# Designing a minibinder for a MarR family regulator

An arginine-rich surface poses a chemical problem: each arginine offers both a charged tip that can pair with an acid and a long stalk that can rest against a greasy side chain. Such a site, on a MarR family DNA-binding transcriptional regulator from Ferrithrix thermotolerans, is the target here. All structures and outcomes are computed, and none is measured in a laboratory.

Target: MGGQTSNELTNDAGFLLSKVTRRLKMQWSQKVAELNLSTVEAALIRNLASMPKMTARARARYLATDPMAVHRSLESLVEKGLCEKRETSNRRYDVTLTEEGERIADKVFAMSHEVWNEIESVIGRDRVESLKANLLAVDQFLENSNHLEHSVN

Starting binder: MDRDNLDMNDPEDREYIERMLREALPDYVDKVAREARRAGRPLSDVTEDDFFDEIRDFLNNSLDVDDDKIDEAALREFAREFLAEFRRRFGQ

This is the structural model for those sequences.
């Protein structure tokens, strides 16, 4: 039905994405809080497990989040014994997961799989795969546009 | 900021680095106080050099700024600012 304000908003891709993200984040934040993690810490622990060799700034770019949030979350994970700093030279260090950190990362991955398996059981595998492909394509477009803006400015 | 290996001598990088340092200020004031107490050091013994070392580590590891891209005079000025805030907050 064209020409109505609610129909236009309901079909807006940006609105839909924001609404889905907010609903998922409400549920997700409660799940990871059971592991004594914030949502940024949960994202970071999985990033550390998957990509152990990155600078803190590179992690912030990969996660599309504030560099200070990453800094604070890395310090928090170290204080919780989930990560450790290993000096590589004077004043330089790598951050790596501890054995407990690896166990917690596995649980975070499993929680995410449970959420998406439930969604898949309702909307079907083809729709979940299509959603992932489209999200990746939009993310790549937005990343490239951000680089172009920095080059021009 | 997308660029790797930030340079304090580049005006755009410098503005970004300085903004990040000011955001980190309360965290480092707390950290230095906590570490001094843990070591049995009186807070009155904390010096500008303690903050200079912390700020350099932050630049190196959190902002990926190599030592030869650090303006040490500017770093010293920030270390004085961090120490002044530390003194104000802990009554030193």

Every swap is made in the binder, and each design is compared with the parent sequence, the best one so far.

## Design 1

Q: What do A24E and Y28H do in helix 1?

A: Predicted affinity decreases. E24 keeps alanine's contact with target M68 and adds a salt bridge to target R72, but H28 gives up tyrosine's packing against target H71. That loss may outweigh the new charge pair.

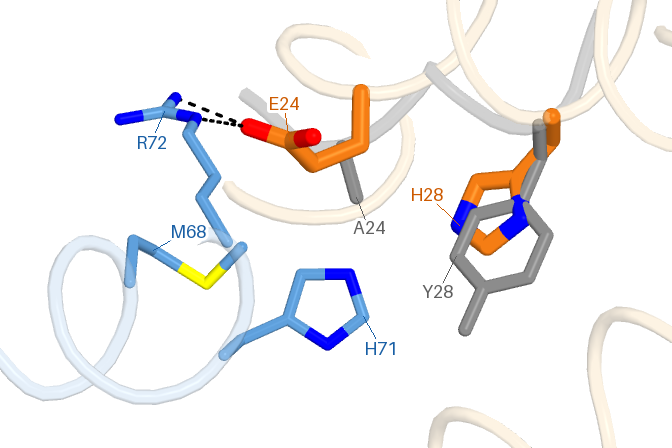
A24E and Y28H near target M68, H71 and R72, with old side chains gray, new ones orange and target residues blue. Each close-up shows one of several predicted models, with close polar atoms joined by dashes; the discussion ignores those that don't recur across predictions.

## Design 2

Q: How do D57Y and N61W fare in helix 2?

A: They are predicted to be very harmful, leaving no reliable pose. D57 only grazes target R91, whereas N61 hydrogen-bonds to the backbone of target R91 and Y93. Tryptophan may not fit that role, though either swap could be responsible.

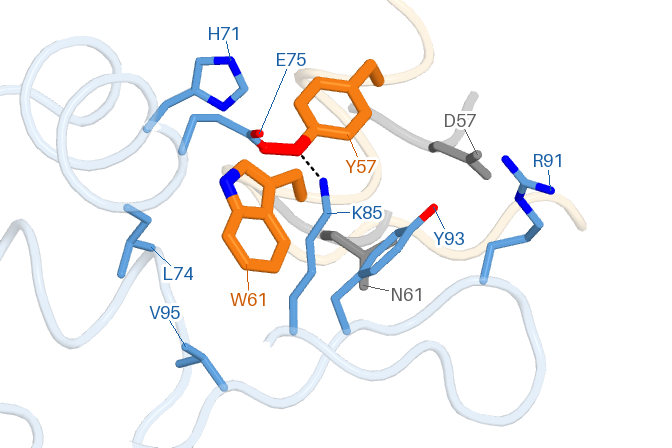
N61W and D57Y near target H71, R91 and Y93.

## Design 3

Q: What follows from L6E with Y28Q?

A: The design comes out behind in the prediction. E6, in the N-terminal loop, keeps leucine's packing on target R57 and adds a salt bridge. However, Q28 scarcely reaches target H71, and binder M1 and L63 lose touch with target R57.

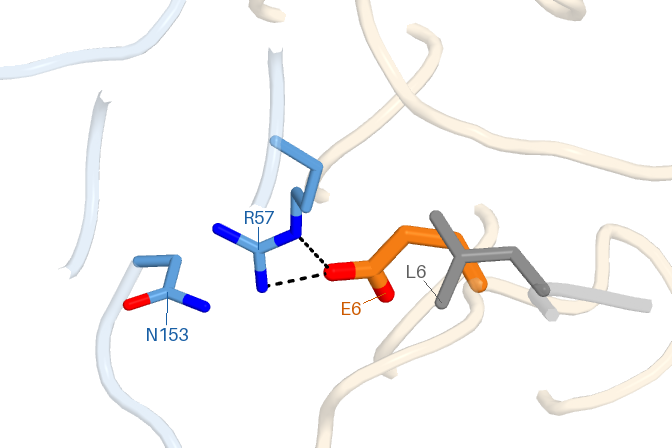
L6E near target R57 and N153.

## Design 4

Q: What about M1E and R38Y?

A: Predicted affinity decreases. E1 loses methionine's backbone hydrogen bond to target R57, and Y38, in helix 1, drops arginine's marginal contact with target E79.

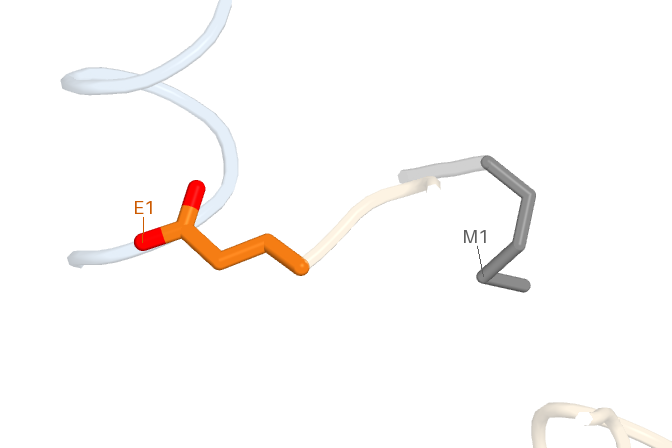
M1E, with the old binder overlaid on the new pose and no target residue near enough to draw.

## Design 5

Q: How does the binder respond to D4W and L63Y?

A: It comes out far behind in the prediction, without a trustworthy pose. Tryptophan cannot replace D4's salt bridge to target R61, and tyrosine may be too bulky where L63, in helix 2, rests against target R57.

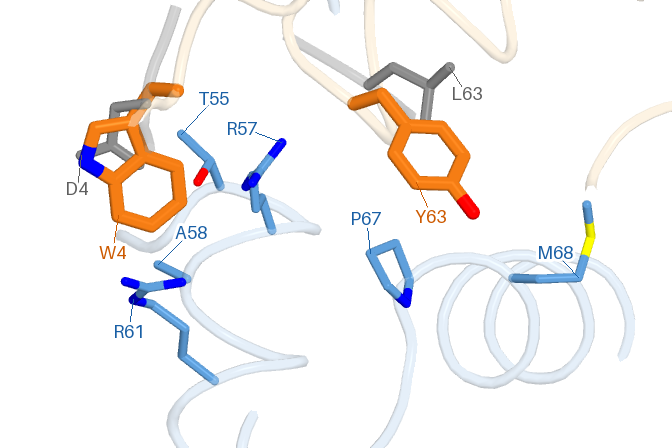
D4W and L63Y near target R57, R61 and P67.

## Design 6

Q: What happens when M1E accompanies E23L?

A: The pair is predicted to be harmful. Position 1 again loses its bond to target R57. In helix 1, L23 removes a like-charge pairing with target D66 and keeps the backbone bond to target R72, but loses glutamate's packing on target M68.

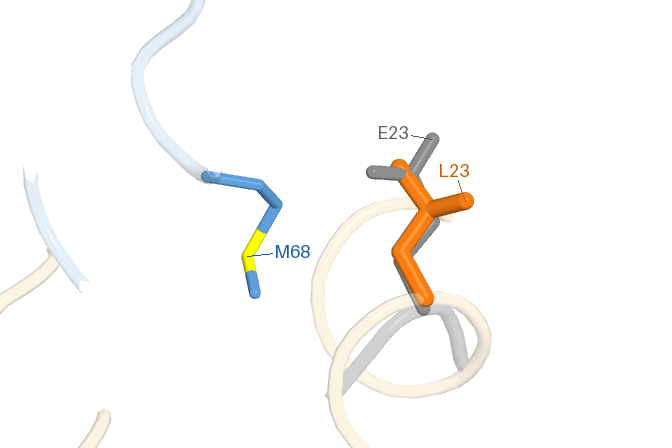
E23L beside target M68.

## Design 7

Q: What is the effect of R3M and R56D?

A: Predicted affinity decreases. M3 trades a backbone bond to target R57 for packing on target R57, A58 and R61. In helix 2, D56 turns a like-charge contact with target R91 into a salt bridge. The cost may lie nearby in the loop, where binder M1 loses its hydrogen bond and binder D4 its salt bridge.

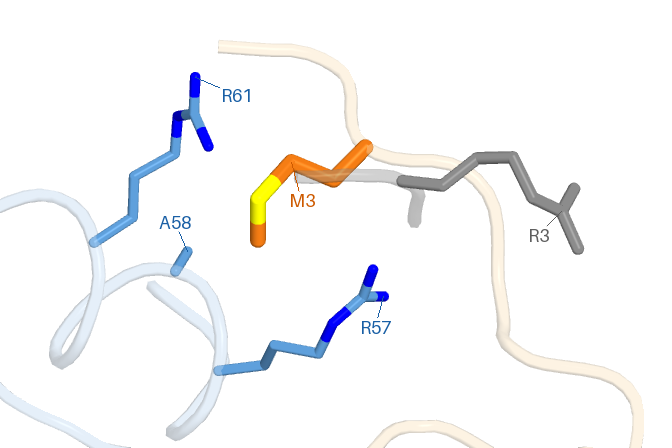
R3M near target R57, A58 and R61.

## Design 8

Q: How do D4N and E23I compare with the parent sequence?

A: They come out behind in the prediction. I23 preserves the contacts with target M68 and R72. Uncharged N4 gains a backbone bond to target R57 but forfeits the salt bridge to target R61, a plausible source of the decline.

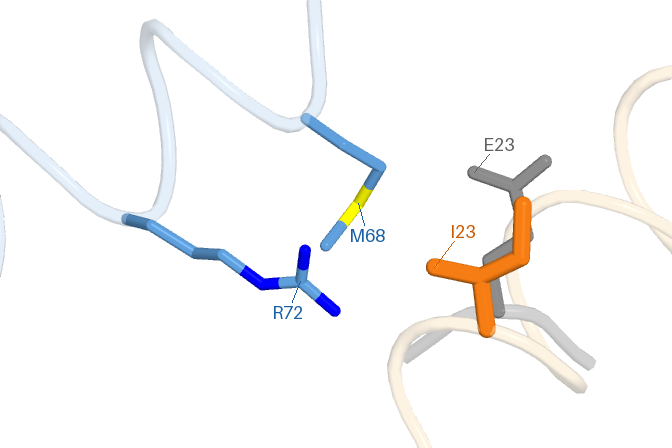
E23I near target M68 and R72.

## Design 9

Q: What do M1P and D57I bring?

A: Predicted affinity increases, and this becomes the parent sequence. P1 keeps the backbone bond to target R57. I57 packs against target R91, which aspartate only brushed. Covering the arginine's stalk is a likely benefit, although neither swap is tested alone.

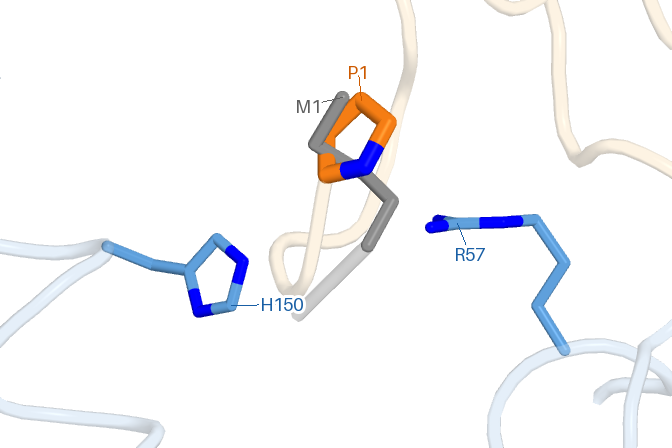
M1P near target R57 and H150.

## Design 10

Q: What results from N61D with L63Y?

A: Predicted affinity decreases sharply, and no dependable pose emerges. Aspartate lacks the amide hydrogens that N61 can donate to the target backbone. L63 barely reaches target R57 in this parent, but tyrosine there could equally be at fault.

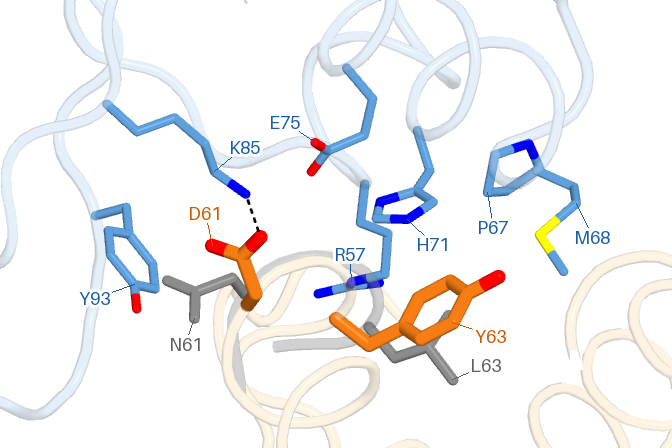
N61D and L63Y near target R57, P67, H71 and Y93.

## Design 11

Q: How do N60I and E72K perform?

A: They are predicted to be helpful, and both join the parent sequence. In helix 2, I60 gives up a backbone bond to target R92 but extends its packing to target R91 as well as R92. Binder D53 replaces binder D67 as R91's salt-bridge partner. Position 72, in helix 3, has no lasting target contact either way, so I60 seems the likelier contributor.

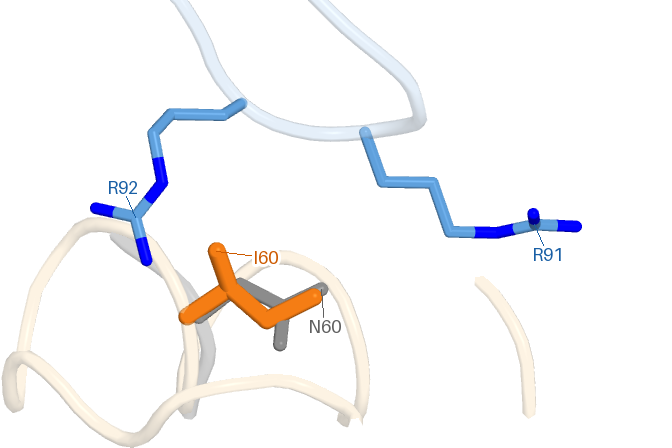
N60I beside target R91 and R92.

## Design 12

Q: What do R56Q and D66E change?

A: Predicted affinity holds about steady. Q56 replaces a like-charge pairing with packing and a hydrogen bond to target R91, to no evident advantage. In the loop after helix 2, E66 keeps aspartate's salt bridge to target R92.

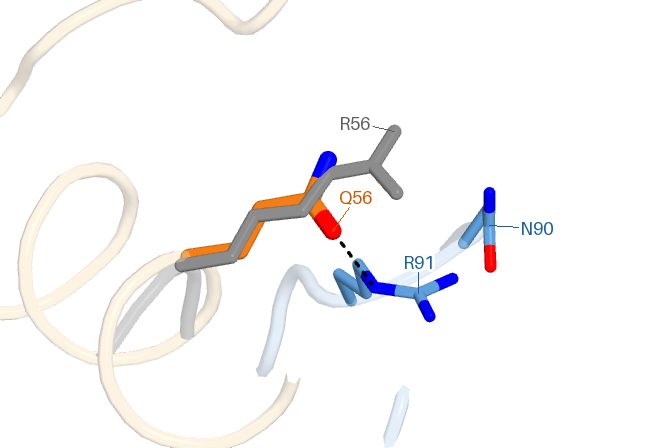
R56Q near target N90 and R91.

## Design 13

Q: Where do A24V and R38K leave the binder?

A: It comes out roughly level in the prediction. Valine, like alanine, packs against target M68, and neither residue at position 38 holds a target contact.

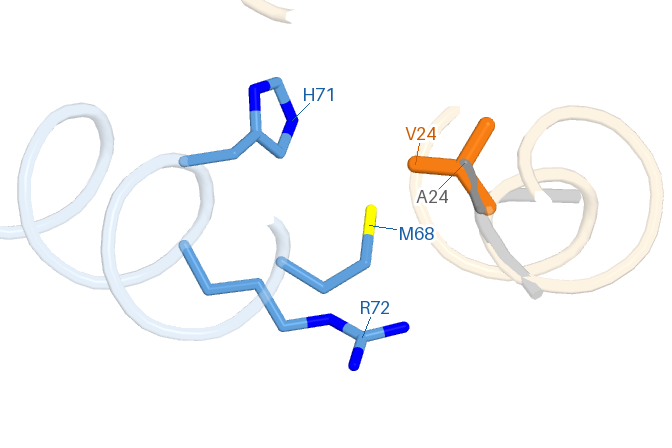
A24V near target M68, H71 and R72.

## Design 14

Q: What comes of Y16K with L63Y?

A: They are predicted to be very harmful. In helix 1, position 16 exchanges faint contacts with target R57 and P67 for one with target H150. Y63 now presses on target P67, while binder P1 loses its bond to target R57 and binder E23 loses its M68 packing and R72 salt bridge. The larger ring may displace the binder.

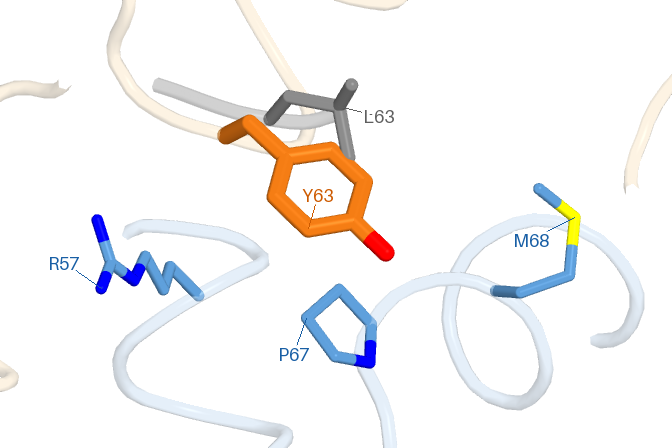
L63Y near target R57, P67 and M68.

## Design 15

Q: How does R56Q behave alongside M8W?

A: The pair is predicted to be harmless. Loop position 8 stays clear of the target, and Q56 again hydrogen-bonds to target R91. Binder D64 loses its salt bridge to target R92 at no apparent net cost.

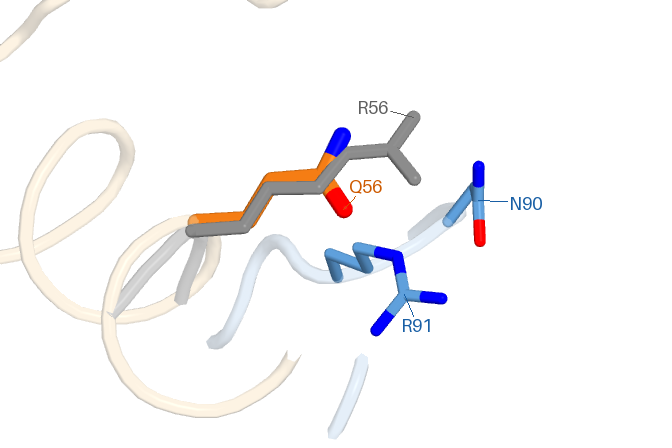
R56Q beside target N90 and R91.

## Design 16

Q: And P26L with D66E?

A: Predicted affinity is essentially unchanged. Position 26, in helix 1, does not engage the target, and either acid at position 66 pairs with target R92.

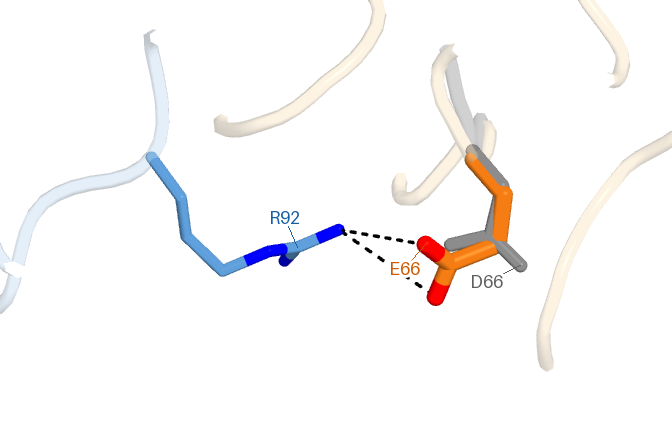
D66E beside target R92.

## Design 17

Q: What happens with D27Y and Y28E in helix 1?

A: The design comes out about even in the prediction. Y27 trades a salt bridge to target R72 for packing across target M68, H71, R72 and E75. E28 hydrogen-bonds to target H71 instead of packing on it. The new ring may compensate for the one removed.

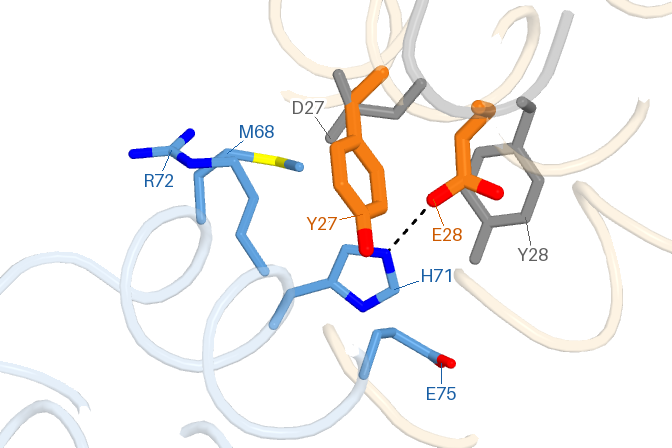
D27Y and Y28E near target M68, H71, R72 and E75.

## Design 18

Q: What do F51I and I60N do in helix 2?

A: Predicted affinity decreases greatly. N60 regains its backbone bond to target R92 but no longer covers target R91. Binder D53 loses its salt bridge, and binder A24 leaves target M68. This supports a role for I60, although F51I, away from the target, might disturb the binder's own fold.

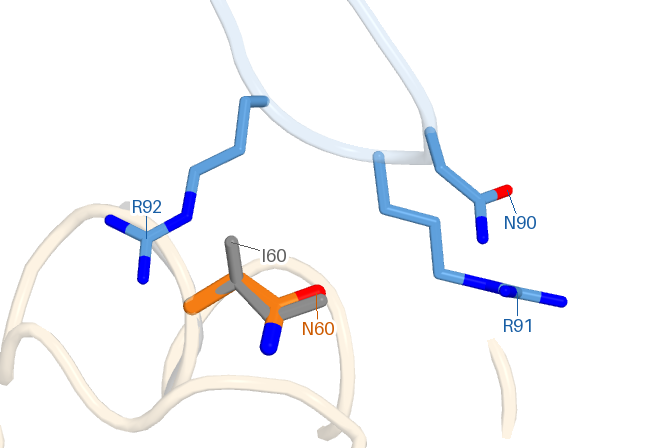
I60N near target N90, R91 and R92.

## What this target wants

Design 11 is the best overall, carrying M1P, D57I, N60I and E72K. It comes out ahead of the start in the prediction, with a confidently modelled interface.

Final binder: PDRDNLDMNDPEDREYIERMLREALPDYVDKVAREARRAGRPLSDVTEDDFFDEIRIFLINSLDVDDDKIDKAALREFAREFLAEFRRRFGQ

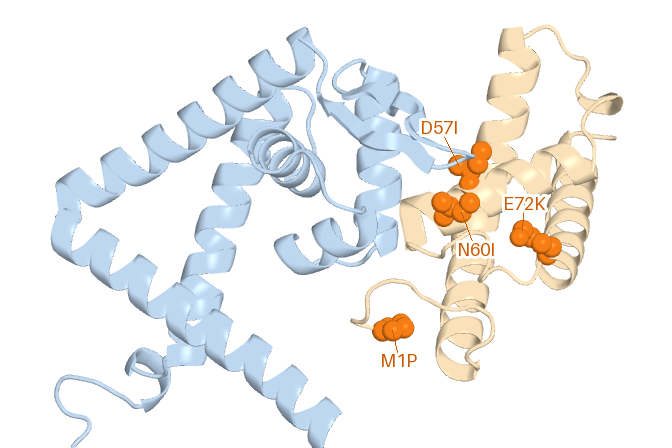
The final complex, with the target pale blue, the binder pale orange and side chains differing from the start as orange spheres.

The predictions favor isoleucines at binder positions 57 and 60, against target R91 and R92, with acids at 53, 64 and 66 pairing with those arginines. They also favor keeping N61 for its bonds to the target backbone.

Around target M68, H71 and R72, the favored binder offers E23, a small nonpolar residue at 24, a tyrosine at 28 or 27, F58 and hydrogen-bonding S62. Its N-terminal loop holds target R57 through backbone bonds and L6, and target R61 through D4.

Because swaps come in pairs, individual blame remains uncertain. Still, the predictions argue against tyrosine at 63, present in several of the steepest declines, against tryptophan or aspartate at 61, against glutamate at 1, and against removing the acids at 4 or 23. An added salt bridge does not guarantee higher predicted affinity, while both advances add nonpolar packing against target R91.